# Reading a minibinder's interface with thioredoxin

The surface of thioredoxin that this binder covers surrounds the active-site cysteines. It includes an exposed tryptophan, the start of a helix bearing glycine, proline, lysine and methionine, and neighbouring loops that offer a tyrosine and backbone hydrogen-bonding groups. The protein comes from the Terrabacteria group, and the minibinder has 76 residues. All structures and binding effects described here come from computer prediction, not from experiments.

Target sequence: MSKLDITSFEDFKEKIAGNETVLVDFYAVWCGPCKMTAPIIEEIAAEAQDFKVYKVDVDNVPDAAVAYGVSSIPTIISFKGGKEHARHIGYGDKNTLLALLK

Starting binder: DEELIEEILGRPDPDDFAYVVQEAEGYVDVIESVRRSEDDPSKFRVTQVTEFDDGDEPVFVMELTRDQLERLLRAN

Folding the sequences together gives this model.
């Protein structure tokens, strides 16, 4: 379990609710392409200055995936002001995922 | 799906198998092998390949519970 993992729907709602931009990686342990996304998300998180990065295991926090209509994984969603700003469905390289913040 | 897992396990050659899990922009996810785990008989050793349009084919060998394998098979 990564230190970025959100472990409850209540915590998920709290984490996305602020004024900061939040990037969330929706994943599952049985998802091969999610394993390629994971190191990219960790790298982005390590370099983040003006935004926050979290991960949601859709098996552990299904309500978060349902709330945002995540039906395919990986899906990476950016939130601004507590609202979805952009999303990428499927594997994407670092530049693709960083573009979600713009 | 329990019936699909039993069908896969009953195949004469477990390496002569391909199940498309997901078609996404620029890649396809395929399960190429499912076997019972030698280390934990309650789990399955699953080989998944991601086939990118540029020819890159990373391989993921995973140890999955039956529930996890069922979720993978139902992903698409």
């Amino acid at each position: 379990m990564s230190k970025l993992d959100i472990t409850s729907f209540e915590d998920f709602k709290e984490k996305i609710a602020g004024n900061e931009t939040v990037l969330v990686d929706f994943y599952a342990v049985w998802c091969g392409p999610c394993k390629m996304t994971a190191p990219i998300i960790e790298e982005i998180a390590a370099e983040a200055q003006d935004f926050k990065v979290y991960k949601v295991d859709v098996d552990n926090v299904p309500d978060a995936a349902v709330a945002y209509g995540v039906s395919s994984i990986p899906t990476i969603i950016s939130f601004k002001g507590g609202k979805e700003h952009a999303r990428h469905i499927g594997y994407g390289d670092k530049n693709t995922l960083l573009a979600l913040l713009k | 799906d329990e019936e699909l897992i039993e069908e896969i396990l009953g195949r004469p050659d477990p390496d002569d198998f391909a199940y498309v899990v997901q078609e996404a922009e620029g890649y396809v996810d395929v399960i190429e092998s499912v076997r019972r785990s030698e280390d934990d008989p309650s789990k399955f050793r699953v080989t998944q390949v991601t086939e990118f349009d540029d020819g890159d084919e990373p391989v993921f060998v995973m140890e999955l519970t039956r529930d996890q394998l069922e979720r993978l098979l139902r992903a698409n």

Each mutant is made from the best design so far and compared with it. Changes are always in the binder.

## Mutant 1

What happens with F52L in strand 3, L64I in strand 4, and R71M and L72V in helix 2?

Result: The mutant comes out far behind in the prediction, with no reliable binding geometry. Originally, F52 rests against target M36 and Y91, while L64, R71 and L72 surround target W30. R71 also forms a salt bridge with target D59, which uncharged methionine cannot do. That loss may matter, but the changes cannot be judged separately.

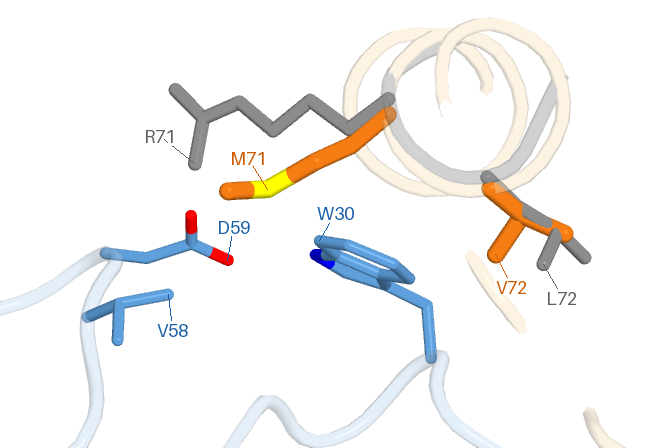
R71M and L72V near target W30, V58 and D59, laid onto the earlier design's pose, with old side chains gray, new ones orange and target residues blue. Only one of the repeated predictions is pictured each time, with dashes for its possible hydrogen bonds; a bond that most other predictions lack is treated as absent in the text.

## Mutant 2

How does the binder respond to Q22E, Y27L and Q48N in strands 1 to 3, together with L72S?

Result: The set is predicted to be damaging, and the binder's placement becomes uncertain. In the starting design, Q22 hydrogen-bonds to target S72 and Q48 to the backbone of target G32. Y27 lies against target P33, G90 and Y91 and bonds to the Y91 backbone. Leucine lacks its hydroxyl, asparagine has less reach than glutamine, and serine offers target W30 little nonpolar surface. Any of these could contribute.

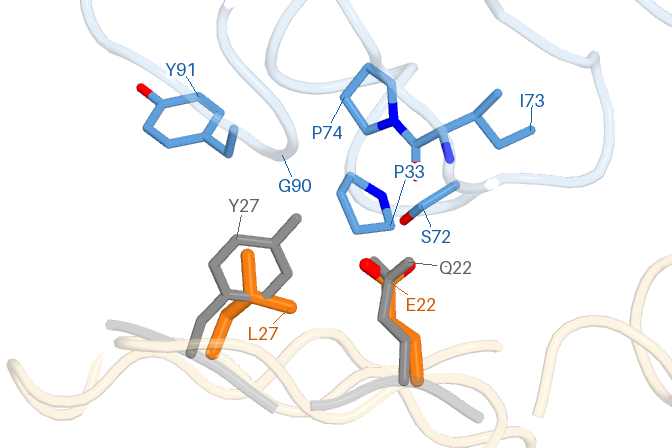
Y27L and Q22E with target P33, S72, I73, P74, G90 and Y91.

## Mutant 3

What follows from Y27E and D29S in strand 2, combined with L64A and L72I?

Result: This mutant falls behind in the prediction and has no dependable pose. Glutamate replaces the ring that meets target P33, G90 and Y91, serine replaces another P33 contact, and two leucines beside target W30 shrink or change shape. Poorer cover of these largely nonpolar surfaces is a plausible cause. The starting design remains the reference.

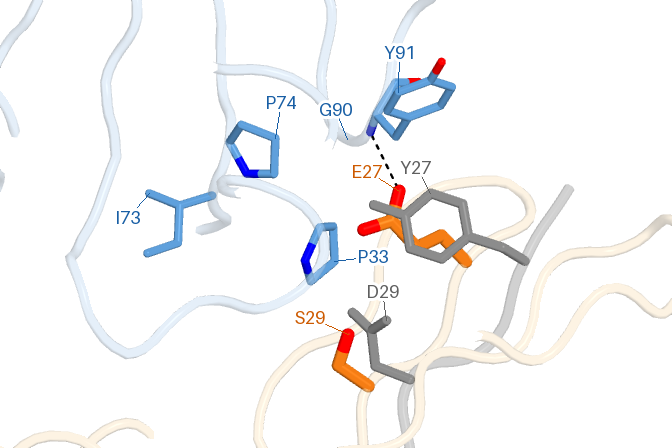
Y27E and D29S with target P33, I73, P74, G90 and Y91.

## Mutant 4

What does A24L, in strand 1, do on its own?

Result: It is predicted to be advantageous and is carried forward. Alanine makes no steady target contact, whereas leucine just grazes target S72, I89 and G90. Meanwhile, binder Q22 loses its hydrogen bond to target S72, and binder T50 loses its hold on target M36. The longer side chain may begin to fill space by I89, though such light contact does not fully explain the gain.

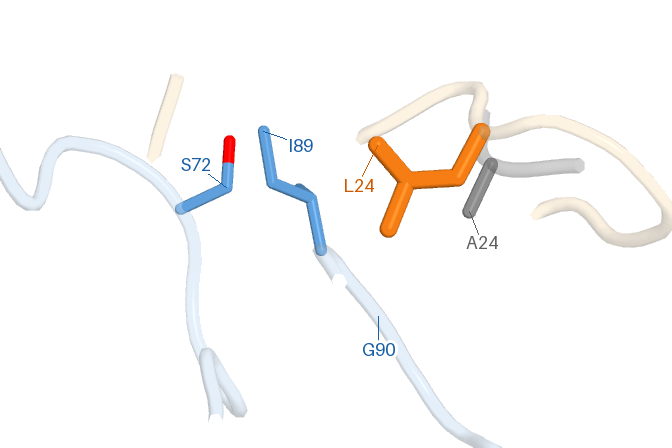
A24L with target S72, I89 and G90.

## Mutant 5

How does Q48F, in strand 3, fare?

Result: The change is predicted to be severely damaging, leaving no trustworthy pose. Q48 hydrogen-bonds to the backbone of target G32. Phenylalanine is bulkier and cannot make that bond. Since this is the only change, the position appears to need a polar partner for the backbone, a slimmer side chain, or both.

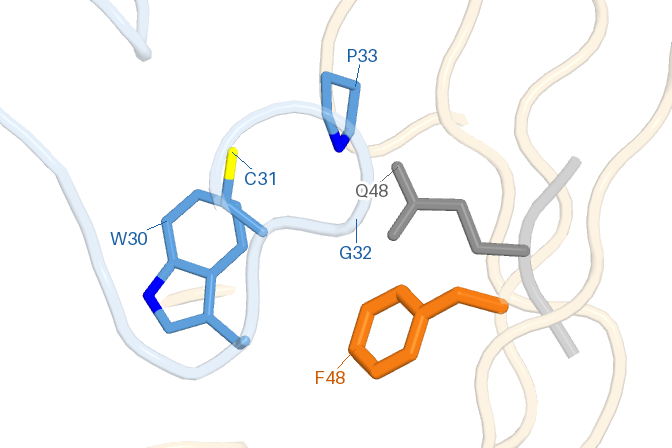
Q48F with target W30, C31, G32 and P33.

## Mutant 6

What is the effect of pairing T50V with F52M in strand 3?

Result: The pair comes out ahead in the prediction, and both changes are kept. T50 only brushes target P33, but V50 sits against both P33 and M36. Replacing a hydroxyl with a methyl group plausibly suits this nonpolar patch. Flexible M52 keeps the phenylalanine's contacts with target M36 and Y91, and binder Q22 regains its bond to target S72. Neither change can take sole credit.

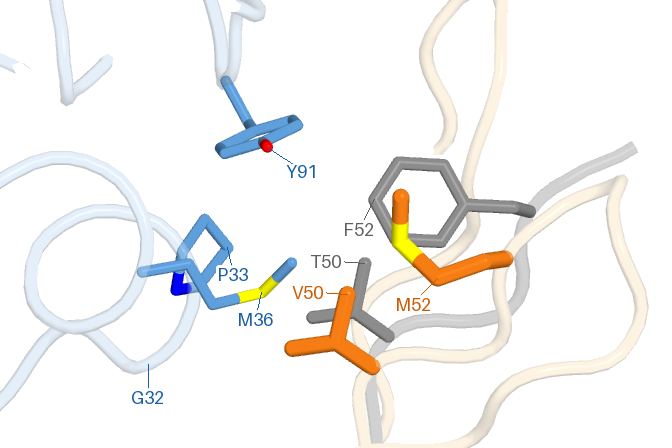
F52M and T50V with target G32, P33, M36 and Y91.

## Mutant 7

What happens when strand 4 receives P58E?

Result: The prediction puts this mutant ahead, making it the best design so far. Both proline and glutamate touch target M36, and no salt bridge to the target appears. Nearby, binder V50 gains contact with target G32. Proline restricts the backbone and lacks an amide hydrogen, so replacing it may let the sheet settle more comfortably.

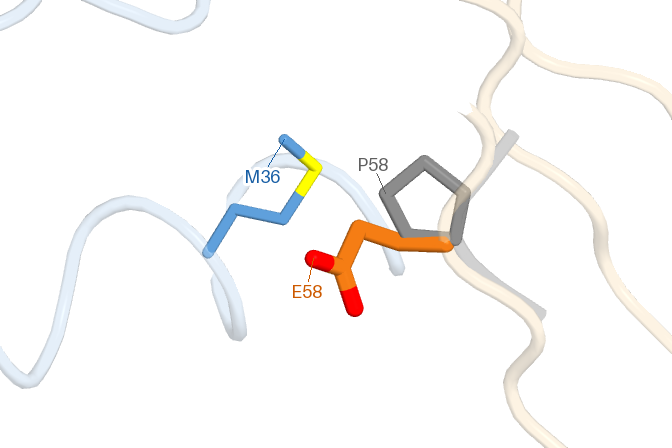
P58E with target M36.

## Mutant 8

How do Q22R, Y27W, E58T and L64V perform together?

Result: They come out far behind in the prediction, and the complex cannot be modelled with confidence. Q22 at this stage bonds to target S72 and the I73 backbone, while Y27 bonds to the backbone of target Y91. Larger replacements may not fit those arrangements. The shorter T58 and V64 may also struggle to reach target M36 and W30, respectively.

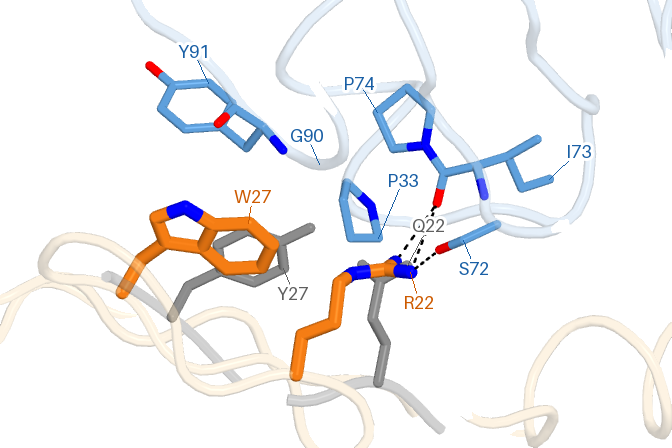
Y27W and Q22R with target P33, S72, I73, P74, G90 and Y91.

## Mutant 9

What comes of R71V and L72M in helix 2?

Result: Heavy damage is predicted. Both new residues still touch target W30, but valine loses arginine's contact and salt bridge with target D59. Binder Q22 also loses its bond to target S72, and binder Q48 its bond to the W30 backbone. The lost charge pair is a likely contributor, although L72M is not tested alone.

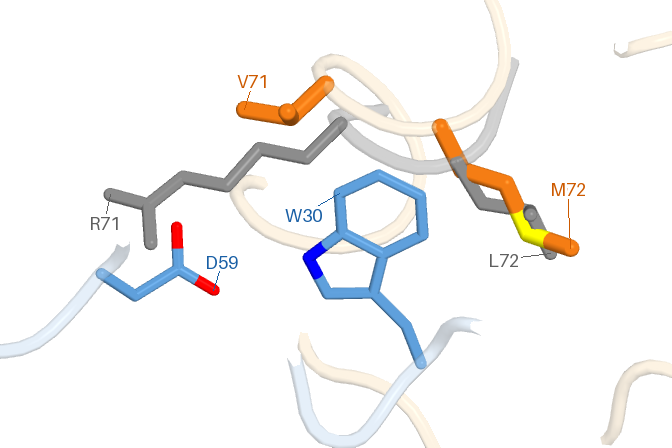
R71V and L72M with target W30 and D59.

## Mutant 10

How does the design fare with E58D and L72R?

Result: It lands far behind in the prediction. D58 still meets target M36 and R72 still meets target W30, while binder M52 loses contact with M36. Placing a charge where leucine covers the tryptophan may be costly, as may shortening residue 58. The contacts alone do not explain so large a drop.

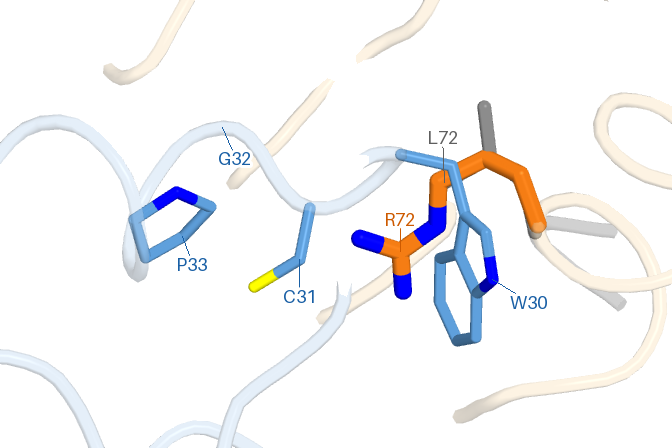
L72R with target W30, C31, G32 and P33.

## Mutant 11

What does Q68E do in helix 2?

Result: This change is predicted to be highly damaging, and no reliable pose emerges. Q68 lies against target W30. Glutamate has nearly the same shape but carries a negative charge, which may be unwelcome beside the tryptophan ring, where water has less access.

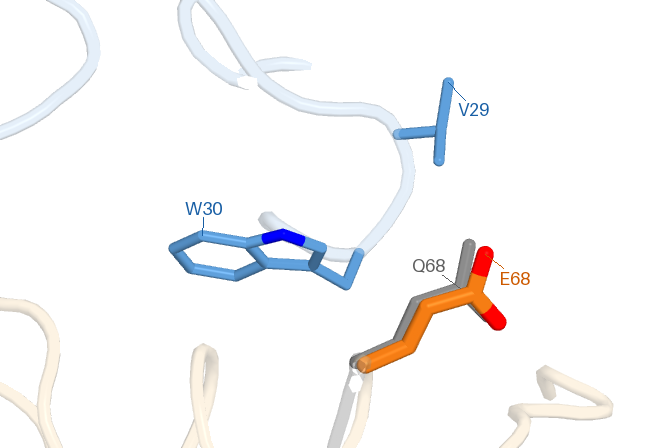
Q68E near target V29 and W30, laid onto the earlier design's pose.

## Mutant 12

What is the outcome of L24I and Y27R, with F60W and M62G in strand 4?

Result: The prediction leaves this mutant far behind, without a credible placement. Beforehand, L24 rests on target I89, and Y27 on target P33, G90 and Y91. F60 covers target G32, K35 and M36, and M62 spans target W30 and K35. Tryptophan may crowd the helix, glycine removes a side chain and can weaken a strand, and arginine gives up the ring at 27. Their separate effects are unknown.

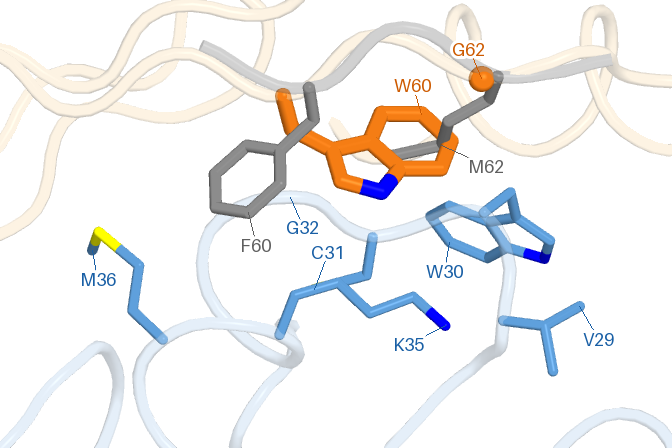
F60W and M62G with target V29, W30, C31, G32, K35 and M36.

## Mutant 13

What happens with D29Y in strand 2 and V50W in strand 3?

Result: The pair is predicted to be strongly damaging. Y29 keeps the contact with target P33. W50 also touches P33, but trades valine's contacts with target G32 and M36 for G90 and Y91. Binder Y27 loses target P33 and G90, and binder Q22 loses its bond to the target I73 backbone. The added bulk seems to displace existing partners.

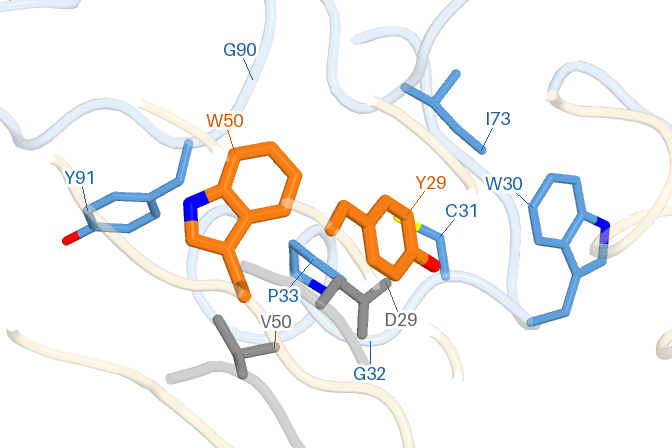
V50W and D29Y with target W30, C31, G32, P33, I73, G90 and Y91.

## Mutant 14

What do E23K and I31V in strands 1 and 2 do alongside the loop changes K43L and N76Q?

Result: The mutant comes out ahead in the prediction, and all four changes are retained. Positions 23, 31 and 43 make no steady target contact before or after. Q76 gains a backbone hydrogen bond to target S72, while binder M52 loses contact with target M36. The new bond may help, as may effects on the binder's own fold, but the contacts do not settle the cause.

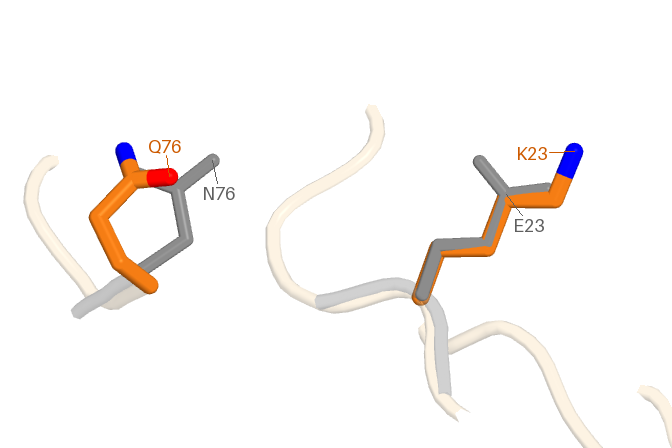
N76Q and E23K, with no target residue close enough to be drawn.

## Mutant 15

How does Q68E fare in this updated background?

Result: It is again predicted to be damaging, though less severely. This time E68 is modelled against target W30, just as glutamine is. With that contact preserved, the two tests suggest that a neutral amide suits this spot better than a negative charge.

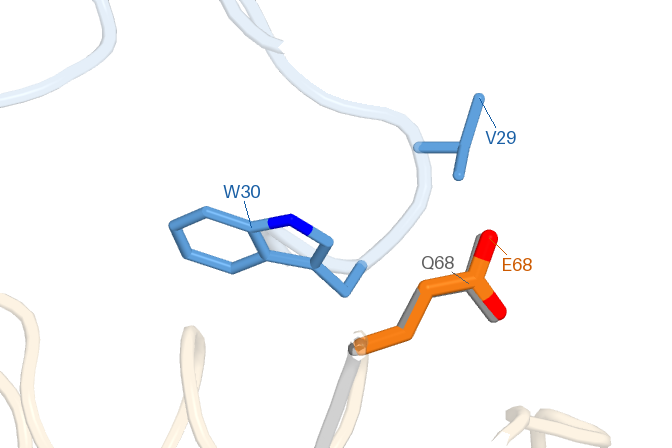
Q68E with target V29 and W30.

## Mutant 16

What does D29A do in strand 2?

Result: It is predicted to be tolerated, with essentially no change. Alanine touches target P33 as aspartate does, suggesting that the carboxylate adds little here. The best design so far keeps D29.

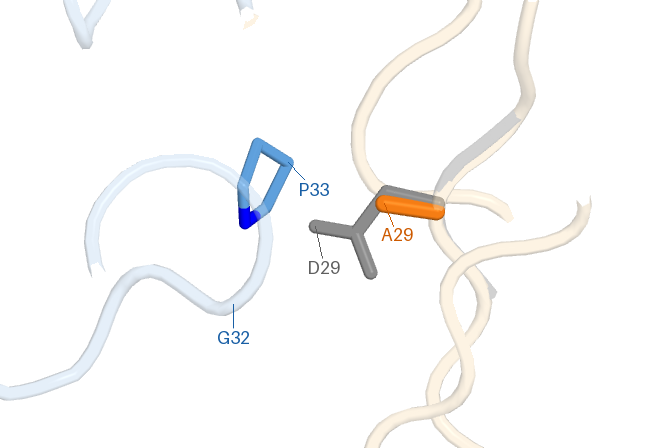
D29A with target G32 and P33.

## The resulting design

Mutant 14 is the best overall and comes out far ahead of the start in the prediction, with a confidently modelled interface. It carries E23K, A24L, I31V, K43L, T50V, F52M, P58E and N76Q.

Final binder: DEELIEEILGRPDPDDFAYVVQKLEGYVDVVESVRRSEDDPSLFRVTQVVEMDDGDEEVFVMELTRDQLERLLRAQ

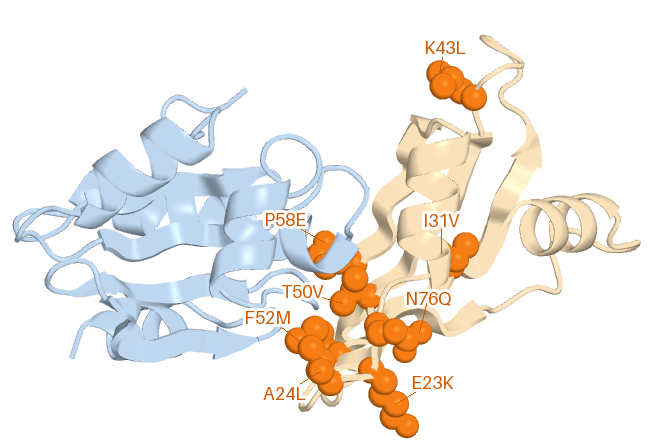
The whole final complex, with the target pale blue, the binder pale orange and side chains that differ from the start as orange spheres.

## What this target wants

The predictions favor a largely nonpolar cradle for target W30, built from binder M62, L64, L72 and A75, with neutral Q68 and with R71 reaching target D59. Along the target helix from G32 to M36, they favor compact V50 beside aromatic F60, and glutamate over proline at 58. Binder Y27 and M52 meet target Y91, and L24 supplies a hydrophobic contact with target I89.

The favored designs also keep polar partners for the target backbone: Q48 for W30 and G32, Y27 for Y91, and Q22 for I73 as well as for S72. Position 29 accepts either aspartate or alanine.

The clearest things to avoid, on these predictions, are phenylalanine at 48 and glutamate at 68, each tested alone. Large rings at 29 and 50, a charge at 72, and replacing Y27 or R71 also look unfavorable, although that evidence comes only from combined changes.